# Fitting a nanobody to ribosomal protein eL22

This site on eL22, a eukaryotic protein of the large ribosomal subunit, poses a problem of mixed chemistry. Acidic side chains, asparagines and loop backbone lie alongside nonpolar and aromatic groups. Covering such a surface displaces water, and any polar group buried in the process needs a new partner.

Target sequence: MRDVQRTERRQQVEERKMQPKTGKKKKPALKFTVDCTHPVEDGIMDSCNFEQFLQERIKVNGKAGNLGGAVTIERNKSKITVTSEVPFSKRYLKYLTKKYLKKNNLRDWLRVVANSKESYELRYFQINQDEEEEEDED

Starting binder, a 118-residue nanobody (VHH): EVQLLESGGGEVQPGGSLRLSCAASGFAVSDDFMHWYRQAPGKQREWVSTINPGGITFYAESVKGRFTISRDNAKNTLYLQMSSLRAEDTAVYYCARFILLGGPQYVWGQGTLVTVKP

Predicted starting complex, target first:
Amino acid sequence: MRDVQRTERRQQVEERKMQPKTGKKKKPALKFTVDCTHPVEDGIMDSCNFEQFLQERIKVNGKAGNLGGAVTIERNKSKITVTSEVPFSKRYLKYLTKKYLKKNNLRDWLRVVANSKESYELRYFQINQDEEEEEDED
Amino acid sequence: EVQLLESGGGEVQPGGSLRLSCAASGFAVSDDFMHWYRQAPGKQREWVSTINPGGITFYAESVKGRFTISRDNAKNTLYLQMSSLRAEDTAVYYCARFILLGGPQYVWGQGTLVTVKP
Repeated sequence: MRDVQRTERRQQVEERKMQPKTGKKKKPALKFTVDCTHPVEDGIMDSCNFEQFLQERIKVNGKAGNLGGAVTIERNKSKITVTSEVPFSKRYLKYLTKKYLKKNNLRDWLRVVANSKESYELRYFQINQDEEEEEDED
Repeated sequence: EVQLLESGGGEVQPGGSLRLSCAASGFAVSDDFMHWYRQAPGKQREWVSTINPGGITFYAESVKGRFTISRDNAKNTLYLQMSSLRAEDTAVYYCARFILLGGPQYVWGQGTLVTVKP
């Protein structure tokens, strides 16, 4: 019994080297950025603190605090990039960014604005400015 | 009238300490984002530290662990405690009030010079 199963598994591995194993197939990774340049340059936001917040709050398989290599967060100057090998929506990143702004008393100062299909920018509110239409793509 | 008056700058040896003060008038330091910036000779002004209305503080990476921003609301005064000073900390230090009125706007003090001599 075990010899047959071992042989069959060996053949399946050799014949199906491109078959998925535990989700490590080479798929295009989802990649989204949040550009925090303005508030960071003005000294009202700490990009390292925001990066840490995302590491602690992003849920993978319903659990926060352990990204397990499925989600990688990188900070380059004042831009935070989230790269995900698992389903991850741009709107989820916007939600977490808004949570961060609220936690740090920044919601009266900053909006999360889509500036491309794969990125957000933190912009200041302006006098006499109409609220811009939100553009999210899942 | 809004005014910001810095003091406490001077010459200090490397590894030394200084405390800068910024006396504010015309507004309460607890109501706004308050900043320290610095400008070294021949360089652009750079952000150093911030305290927000809720008392949360932020620091540039180059000064973390060495500088402490604080305020005294009763004296309406902002402080920057600087320690472990290095030659690269030599600059004119500016107190700044940040407000959002149609976009970011700053009110600046005249600055106080800090010189770290070798």

Numbering is sequential along each chain and follows no antibody scheme. All structures, and all verdicts on whether a change strengthens, weakens or preserves binding, are computed rather than measured. Each step alters the best design so far, called the current lead, and is compared with it. The first lead is the starting design, which has no reliable modelled placement on the target.

## CDR1 and the CDR3 loop

Step 1 makes F33L+P104F, and predicted recognition of the target is poorer in this variant. The binder gives up an aromatic ring in CDR1 and gains one in CDR3, in place of a proline that restricts the backbone. Neither design docks convincingly, so contacts cannot explain the loss, and the two changes cannot be separated. Both are dropped.

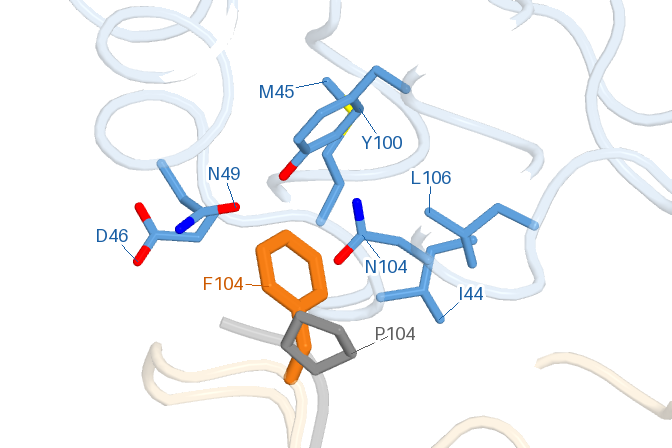
P104F near target Ile44, Met45, Asp46 and Asn49, with the old binder laid onto the new pose (old side chain gray, new one orange, target residues blue). Only one of the repeated predictions is pictured each time, with dashes for its possible hydrogen bonds; the text counts only contacts that most of the models share.

Step 2 makes F33L+G102N, and binding is expected to decrease relative to the current lead. The same CDR1 leucine now accompanies an amide in place of a flexible CDR3 glycine, again without a dependable pose. Two losses sharing F33L suggest that the binder's Phe33 is useful, although neither isolates it. The starting design stays.

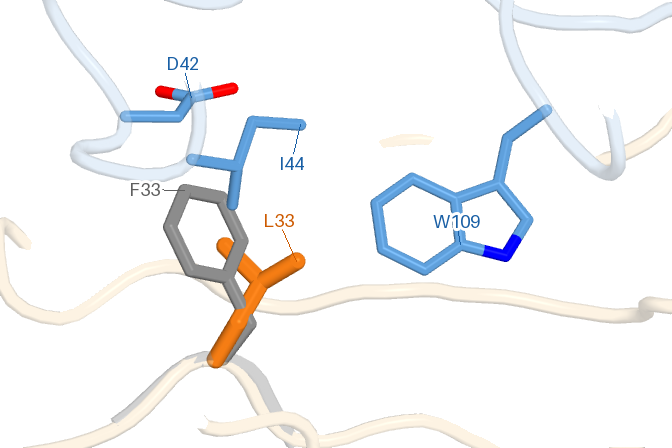
F33L near target Asp42, Ile44 and Trp109, with the old binder laid onto the new pose.

In step 3, the predicted outcome of L101H is no real change in binding. This CDR3 position exchanges a nonpolar side chain for a polar ring. With both placements uncertain, that tolerance says little about its role in a formed interface, and the binder keeps Leu101.

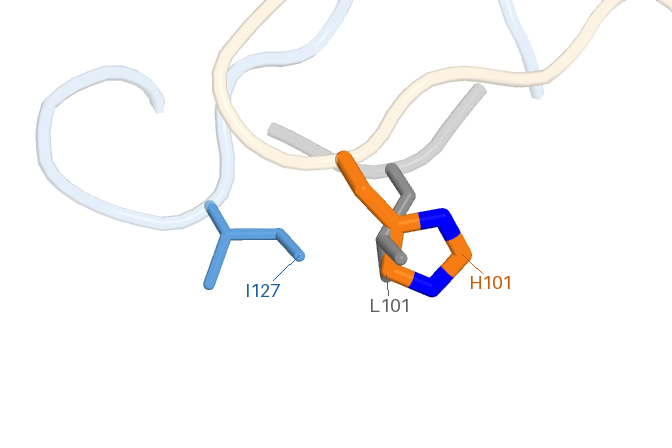
L101H shown with target Ile127.

With L100Y+G102A in step 4, the binder's modelled hold on the target loosens. Both CDR3 positions grow, and alanine allows fewer backbone shapes than glycine. Bulk or stiffness could be responsible, but there are no trustworthy contacts to decide between them. Neither change is kept.

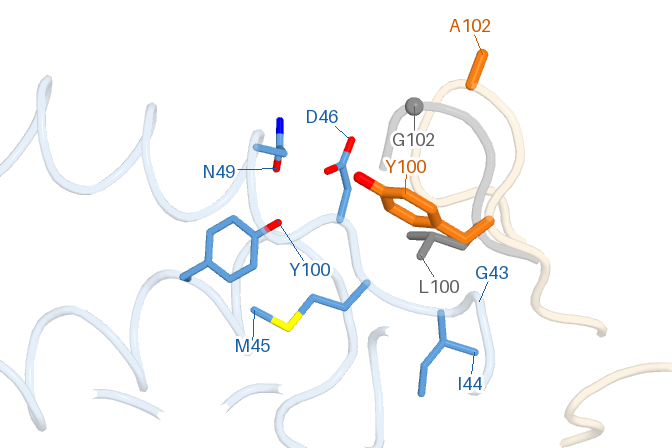
L100Y+G102A near target Gly43, Ile44, Met45 and Asp46, with the old binder laid onto the new pose.

Step 5 makes Y106K in CDR3, and predicted recognition of the target is far better. The complex now has a defined arrangement, in which binder Lys106 forms a salt bridge with target Asp42 and a hydrogen bond to its backbone. A flexible, positively charged side chain plausibly suits this acidic spot better than a neutral ring. The Y106K variant becomes the current lead.

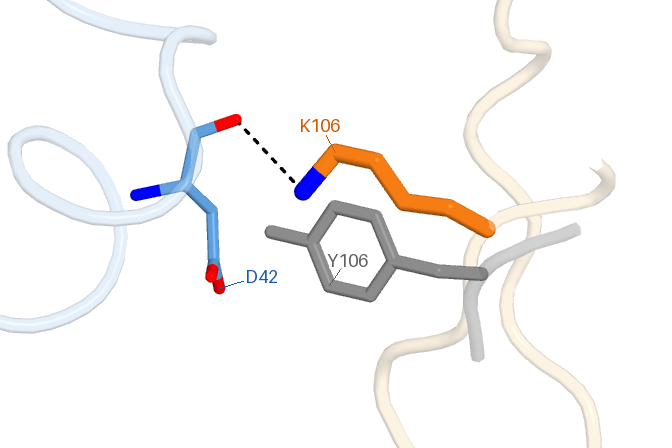
Y106K shown with target Asp42.

## CDR2 and the target's Gly43 to Asp46 loop

Step 6 makes F58W, and binding is expected to increase relative to the current lead. Binder Phe58 lies against target Ile44, Met45 and Asp46, and tryptophan meets the same residues, probably covering them more fully with its larger ring system. The gain comes despite losses elsewhere: binder Trp47 and Thr50 stop packing against target Gly43, and binder Asn52 loses its hydrogen bond to the backbone of target Asn104. F58W is carried forward with Y106K.

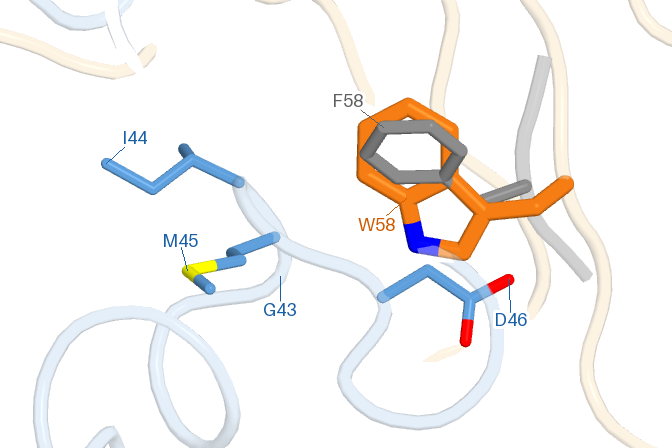
F58W beside target Gly43, Ile44, Met45 and Asp46.

## Around the target's Trp109 and Tyr124

In step 7, the predicted outcome of L100I is a large loss of binding. In the current lead, Leu100 of CDR3 rests against the rings of target Trp109 and Tyr124, whereas the isoleucine variant has no reliable placement. The two side chains are isomers, which points to shape: branching next to the backbone may spoil the fit or disturb the loop. Leu100 stays.

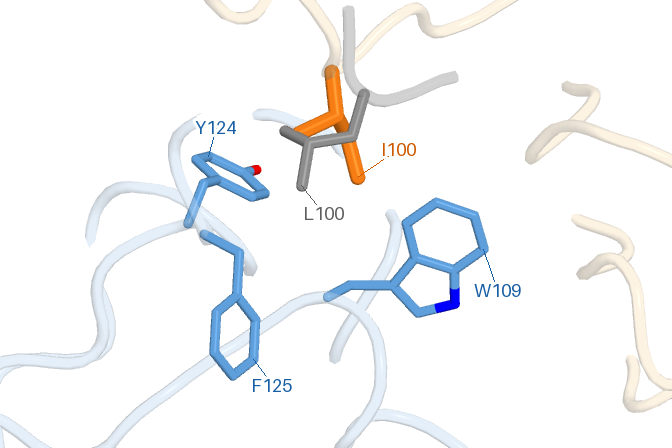
L100I beside target Trp109, Tyr124 and Phe125.

With T50Q+L100F in step 8, the modelled hold on the target loosens sharply. Binder Thr50, in CDR2, hydrogen-bonds to the backbone of target Gly43, while Leu100 meets the aromatic pair. Once both are replaced, the pose becomes uncertain. Glutamine may be too long for that bond, or phenylalanine too bulky for the leucine's space, but their effects are not separated. The pair is discarded.

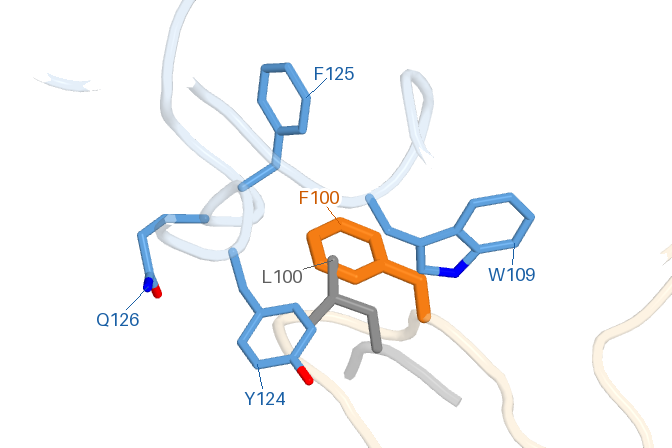
L100F beside target Trp109, Tyr124, Phe125 and Gln126.

Step 9 makes F33W+F98L, and predicted recognition is far poorer. In the current lead, Phe33 contacts target Ile44, Asn105, Leu106 and Trp109, and Phe98 of CDR3 contacts target Ile44, Trp109 and Tyr124. The two rings therefore share a largely nonpolar patch. Enlarging one and shrinking the other leaves no credible docking, though either change alone might account for that. Both phenylalanines remain.

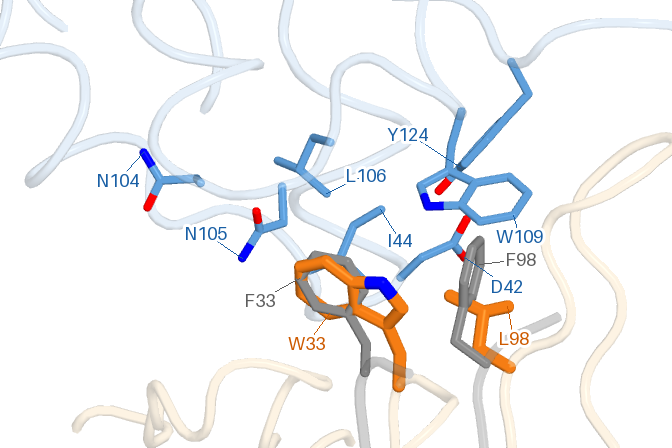
F33W+F98L among target Ile44, Asn105, Leu106, Trp109 and Tyr124.

Step 10 makes F98Y, and binding is expected to fall far below that of the current lead. Only a hydroxyl is added, yet the ring's packing against target Ile44, Trp109 and Tyr124 gives way to an unresolved placement. A likely reading is that this environment offers the hydroxyl too little room or no hydrogen-bond partner. The change is dropped.

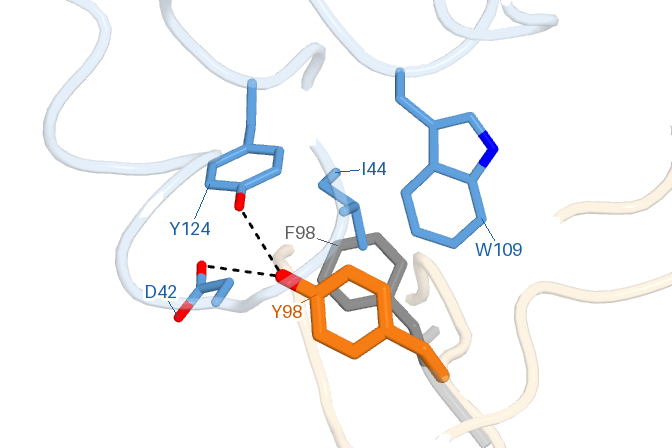
F98Y among target Asp42, Ile44, Trp109 and Tyr124.

## CDR2 and CDR3 across the site

In step 11, the predicted outcome of P53Y is a large loss of binding. Binder Pro53, in CDR2, sits against target Asn105. Tyrosine keeps that contact and adds a hydrogen bond to the same residue's backbone, while binder Thr50 gains packing against target Gly43 and binder Lys106 regains a salt bridge to target Asp42.

However, target Asn105 loses its contact with binder Phe33 and its hydrogen bond from the backbone of binder Gly54. Proline may hold the turn in a shape that supports these interactions, and it stays.

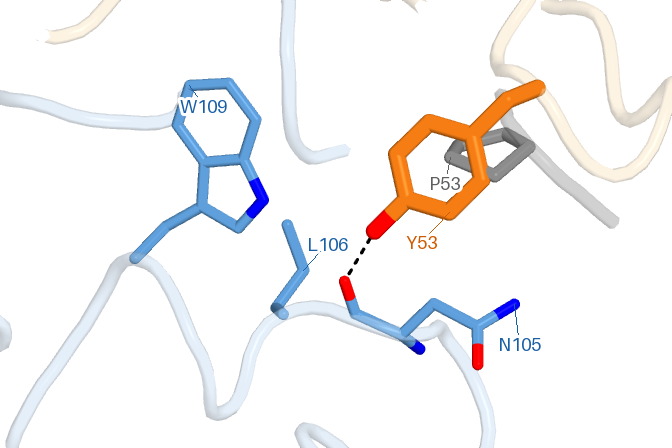
P53Y beside target Asn105, Leu106 and Trp109.

With L100V in step 12, the computed hold on the target loosens greatly. Valine still touches target Trp109 and Tyr124. Binder Trp47 and Thr50 even recover their packing against target Gly43, and binder Asn52 its bond to the backbone of target Asn104, so the contacts alone do not explain the loss. Like isoleucine, valine branches next to the backbone, which supports the inference that leucine's shape matters. The current lead is unchanged.

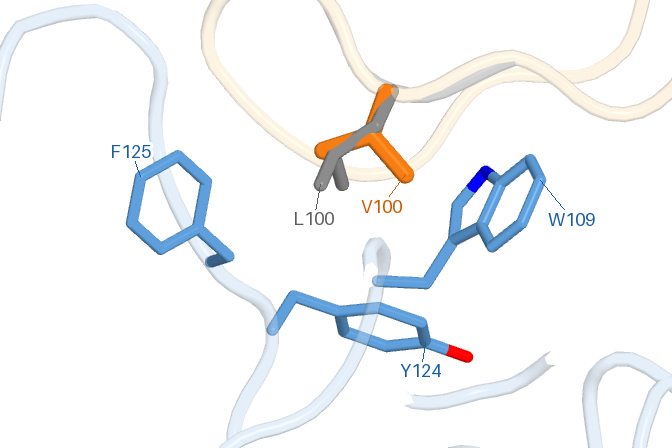
L100V beside target Trp109, Tyr124 and Phe125.

Step 13 makes W58T, and predicted recognition is far poorer. Where tryptophan spans target Ile44, Met45 and Asp46, the small threonine only grazes target Gly43. Binder Phe33, Pro53 and Gly54 also lose their interactions with target Asn105. Contacts regained by binder Trp47 and Lys106, with target Gly43 and Asp42 respectively, do not compensate. The order of tryptophan, phenylalanine and threonine is consistent with a need for broad coverage here, and Trp58 is retained.

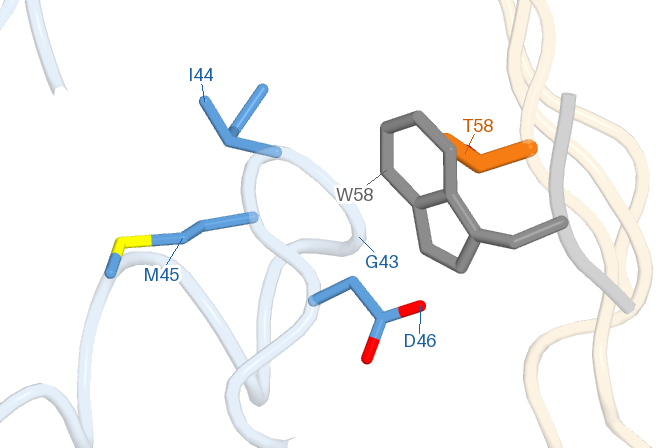
W58T beside target Gly43, Ile44, Met45 and Asp46.

## The target's Asp42, its asparagines and their neighbors

Step 14 makes H35Y+I56K, and binding is expected to increase relative to the current lead. In CDR1, His35 contacts target Gly43, while the longer tyrosine also lies against target Asp42 and hydrogen-bonds to its backbone. In CDR2, Ile56 scarcely reaches target Asn104, while lysine hydrogen-bonds to target Asn49 and Asn104 and rests along Asn49. Binder Lys106 meanwhile loses its bond to the Asp42 backbone.

Both new side chains seem to bring hydrogen-bonding groups within reach of polar partners, but neither can be credited alone. Both join the current lead.

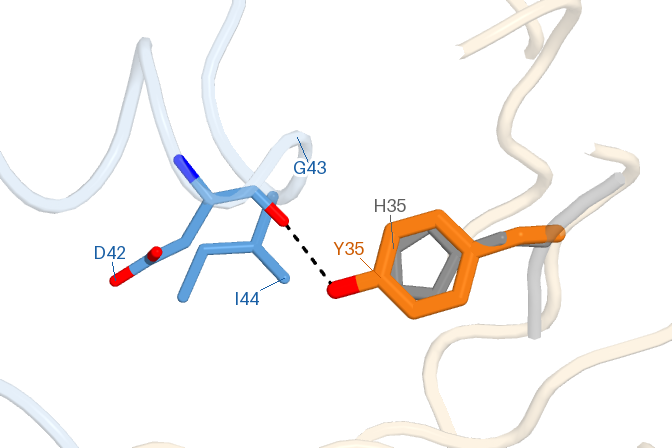
H35Y beside target Asp42, Gly43 and Ile44.

Step 15 applies F98Y to this new lead, and the predicted outcome is a large loss of binding. Binder Phe98 still sits against target Ile44, Trp109 and Tyr124, and tyrosine again leaves the complex without a dependable pose. The same result in two backgrounds strengthens the inference that the hydroxyl is a poor local fit. Phe98 stays.

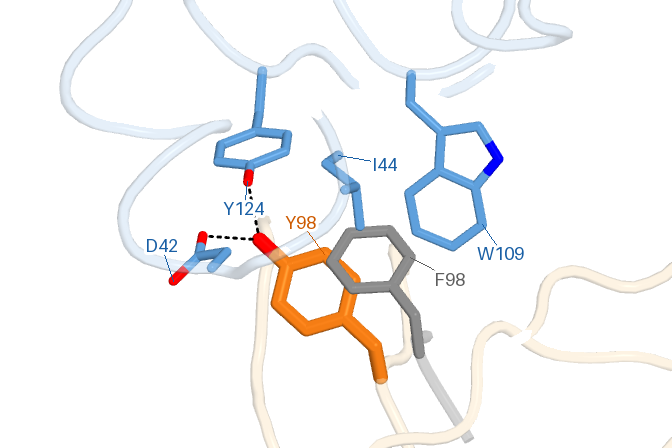
F98Y shown with target Asp42, Ile44, Trp109 and Tyr124.

With N52Q in step 16, the modelled hold on the target loosens. Binder Asn52, in CDR2, only brushes target Asn104 and Asn105, and glutamine, one methylene longer, settles against Asn104. Closer contact does not explain a loss, though the longer amide may cost more to order or suit the CDR2 turn less well. Asn52 is kept.

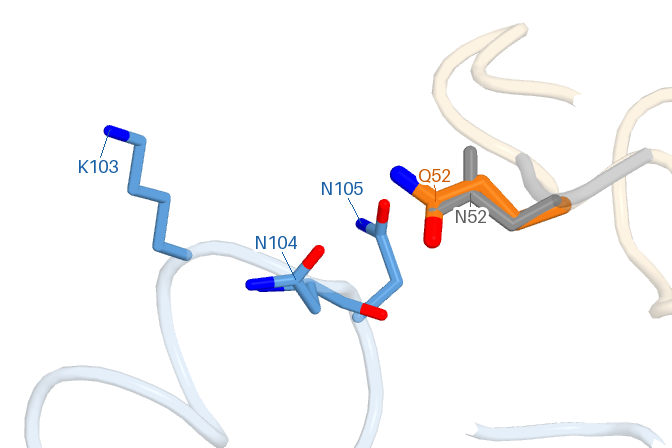
N52Q beside target Lys103, Asn104 and Asn105.

## CDR3 at the rim and center of the interface

Step 17 makes G102R, and predicted recognition is far poorer. Binder Gly102 has no persistent target contact, and arginine makes only a glancing one with target Ile127. Elsewhere, binder Phe33 and Pro53 come away from target Asn105, and binder Thr50 loses its bond to target Gly43. Binder Asn52 gains a bond to target Asn104, and binder Phe98 and Lys106 gain contacts with target Asp42. This reshuffling suggests that glycine permits a loop shape that a larger residue disturbs. The change is dropped.

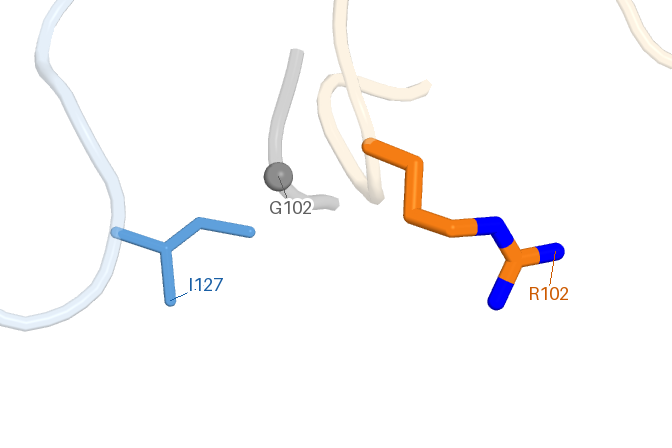
G102R shown with target Ile127.

Step 18 makes F98R, and binding is expected to decrease steeply relative to the current lead. Arginine forms a salt bridge with target Asp42 and still meets Tyr124, but gives up the phenylalanine's contacts with target Ile44 and Trp109.

The pose also shifts. Binder Phe33 leaves target Asn105 and Leu106 for Tyr124, binder Tyr35 trades its bond to the Asp42 backbone for one to the side chain, and binder Tyr37 bonds to the backbone of target Glu41. The new polar contacts apparently cannot replace a nonpolar ring at the center, and the change is not kept.

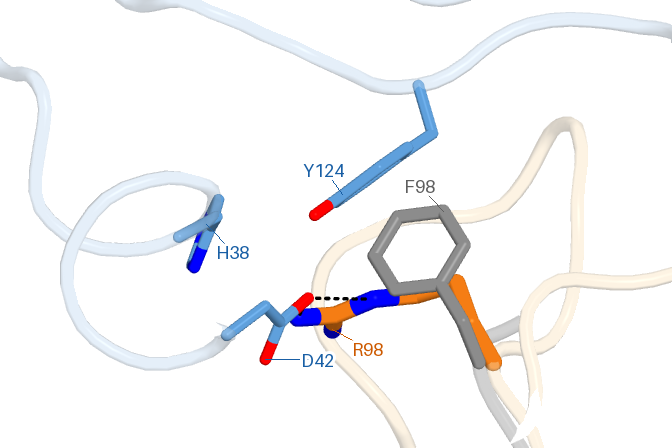
F98R near target His38, Asp42 and Tyr124, with the old binder laid onto the new pose.

## The whole interface

The best design overall carries H35Y+I56K+F58W+Y106K. It is predicted to bind far better than the start, and its interface is modelled with confidence.

Final sequence: EVQLLESGGGEVQPGGSLRLSCAASGFAVSDDFMYWYRQAPGKQREWVSTINPGGKTWYAESVKGRFTISRDNAKNTLYLQMSSLRAEDTAVYYCARFILLGGPQKVWGQGTLVTVKP

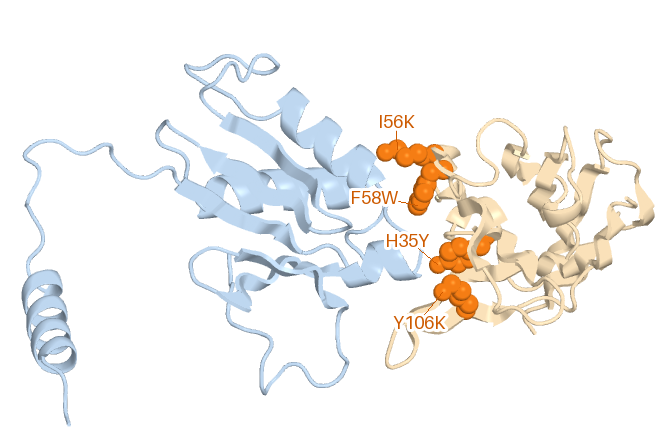
The final complex, with the target pale blue, the binder pale orange and the side chains that differ from the start as orange spheres.

The predictions favor a closely fitted nonpolar center. Binder Phe33 covers target Ile44, Asn105 and Leu106, binder Phe98 meets target Ile44, Trp109 and Tyr124, and binder Leu100 shares those last two rings. Position 58 does best with a broad aromatic side chain across target Ile44 to Asp46, and binder Pro104 adds packing against target Asp42 and Tyr124.

Around that center, the models favor polar groups of suitable reach. Binder Tyr35 and Thr50 bond to the backbone of target Asp42 and Gly43, and binder Lys56 reaches target Asn49 and Asn104, while the binder's Pro53 and Gly54 turn engages target Asn105. Lysine is strongly preferred to tyrosine at binder position 106, although its early contacts with Asp42 are not a steady feature of the final interface.

The predictions argue against a hydroxyl or a positive charge at binder position 98, branching next to the backbone at 100, a small side chain at 58, a longer amide at 52, and bulky replacements for Pro53 or Gly102. On this target, an added hydrogen bond or salt bridge is not expected to repay a change that disrupts the central packing.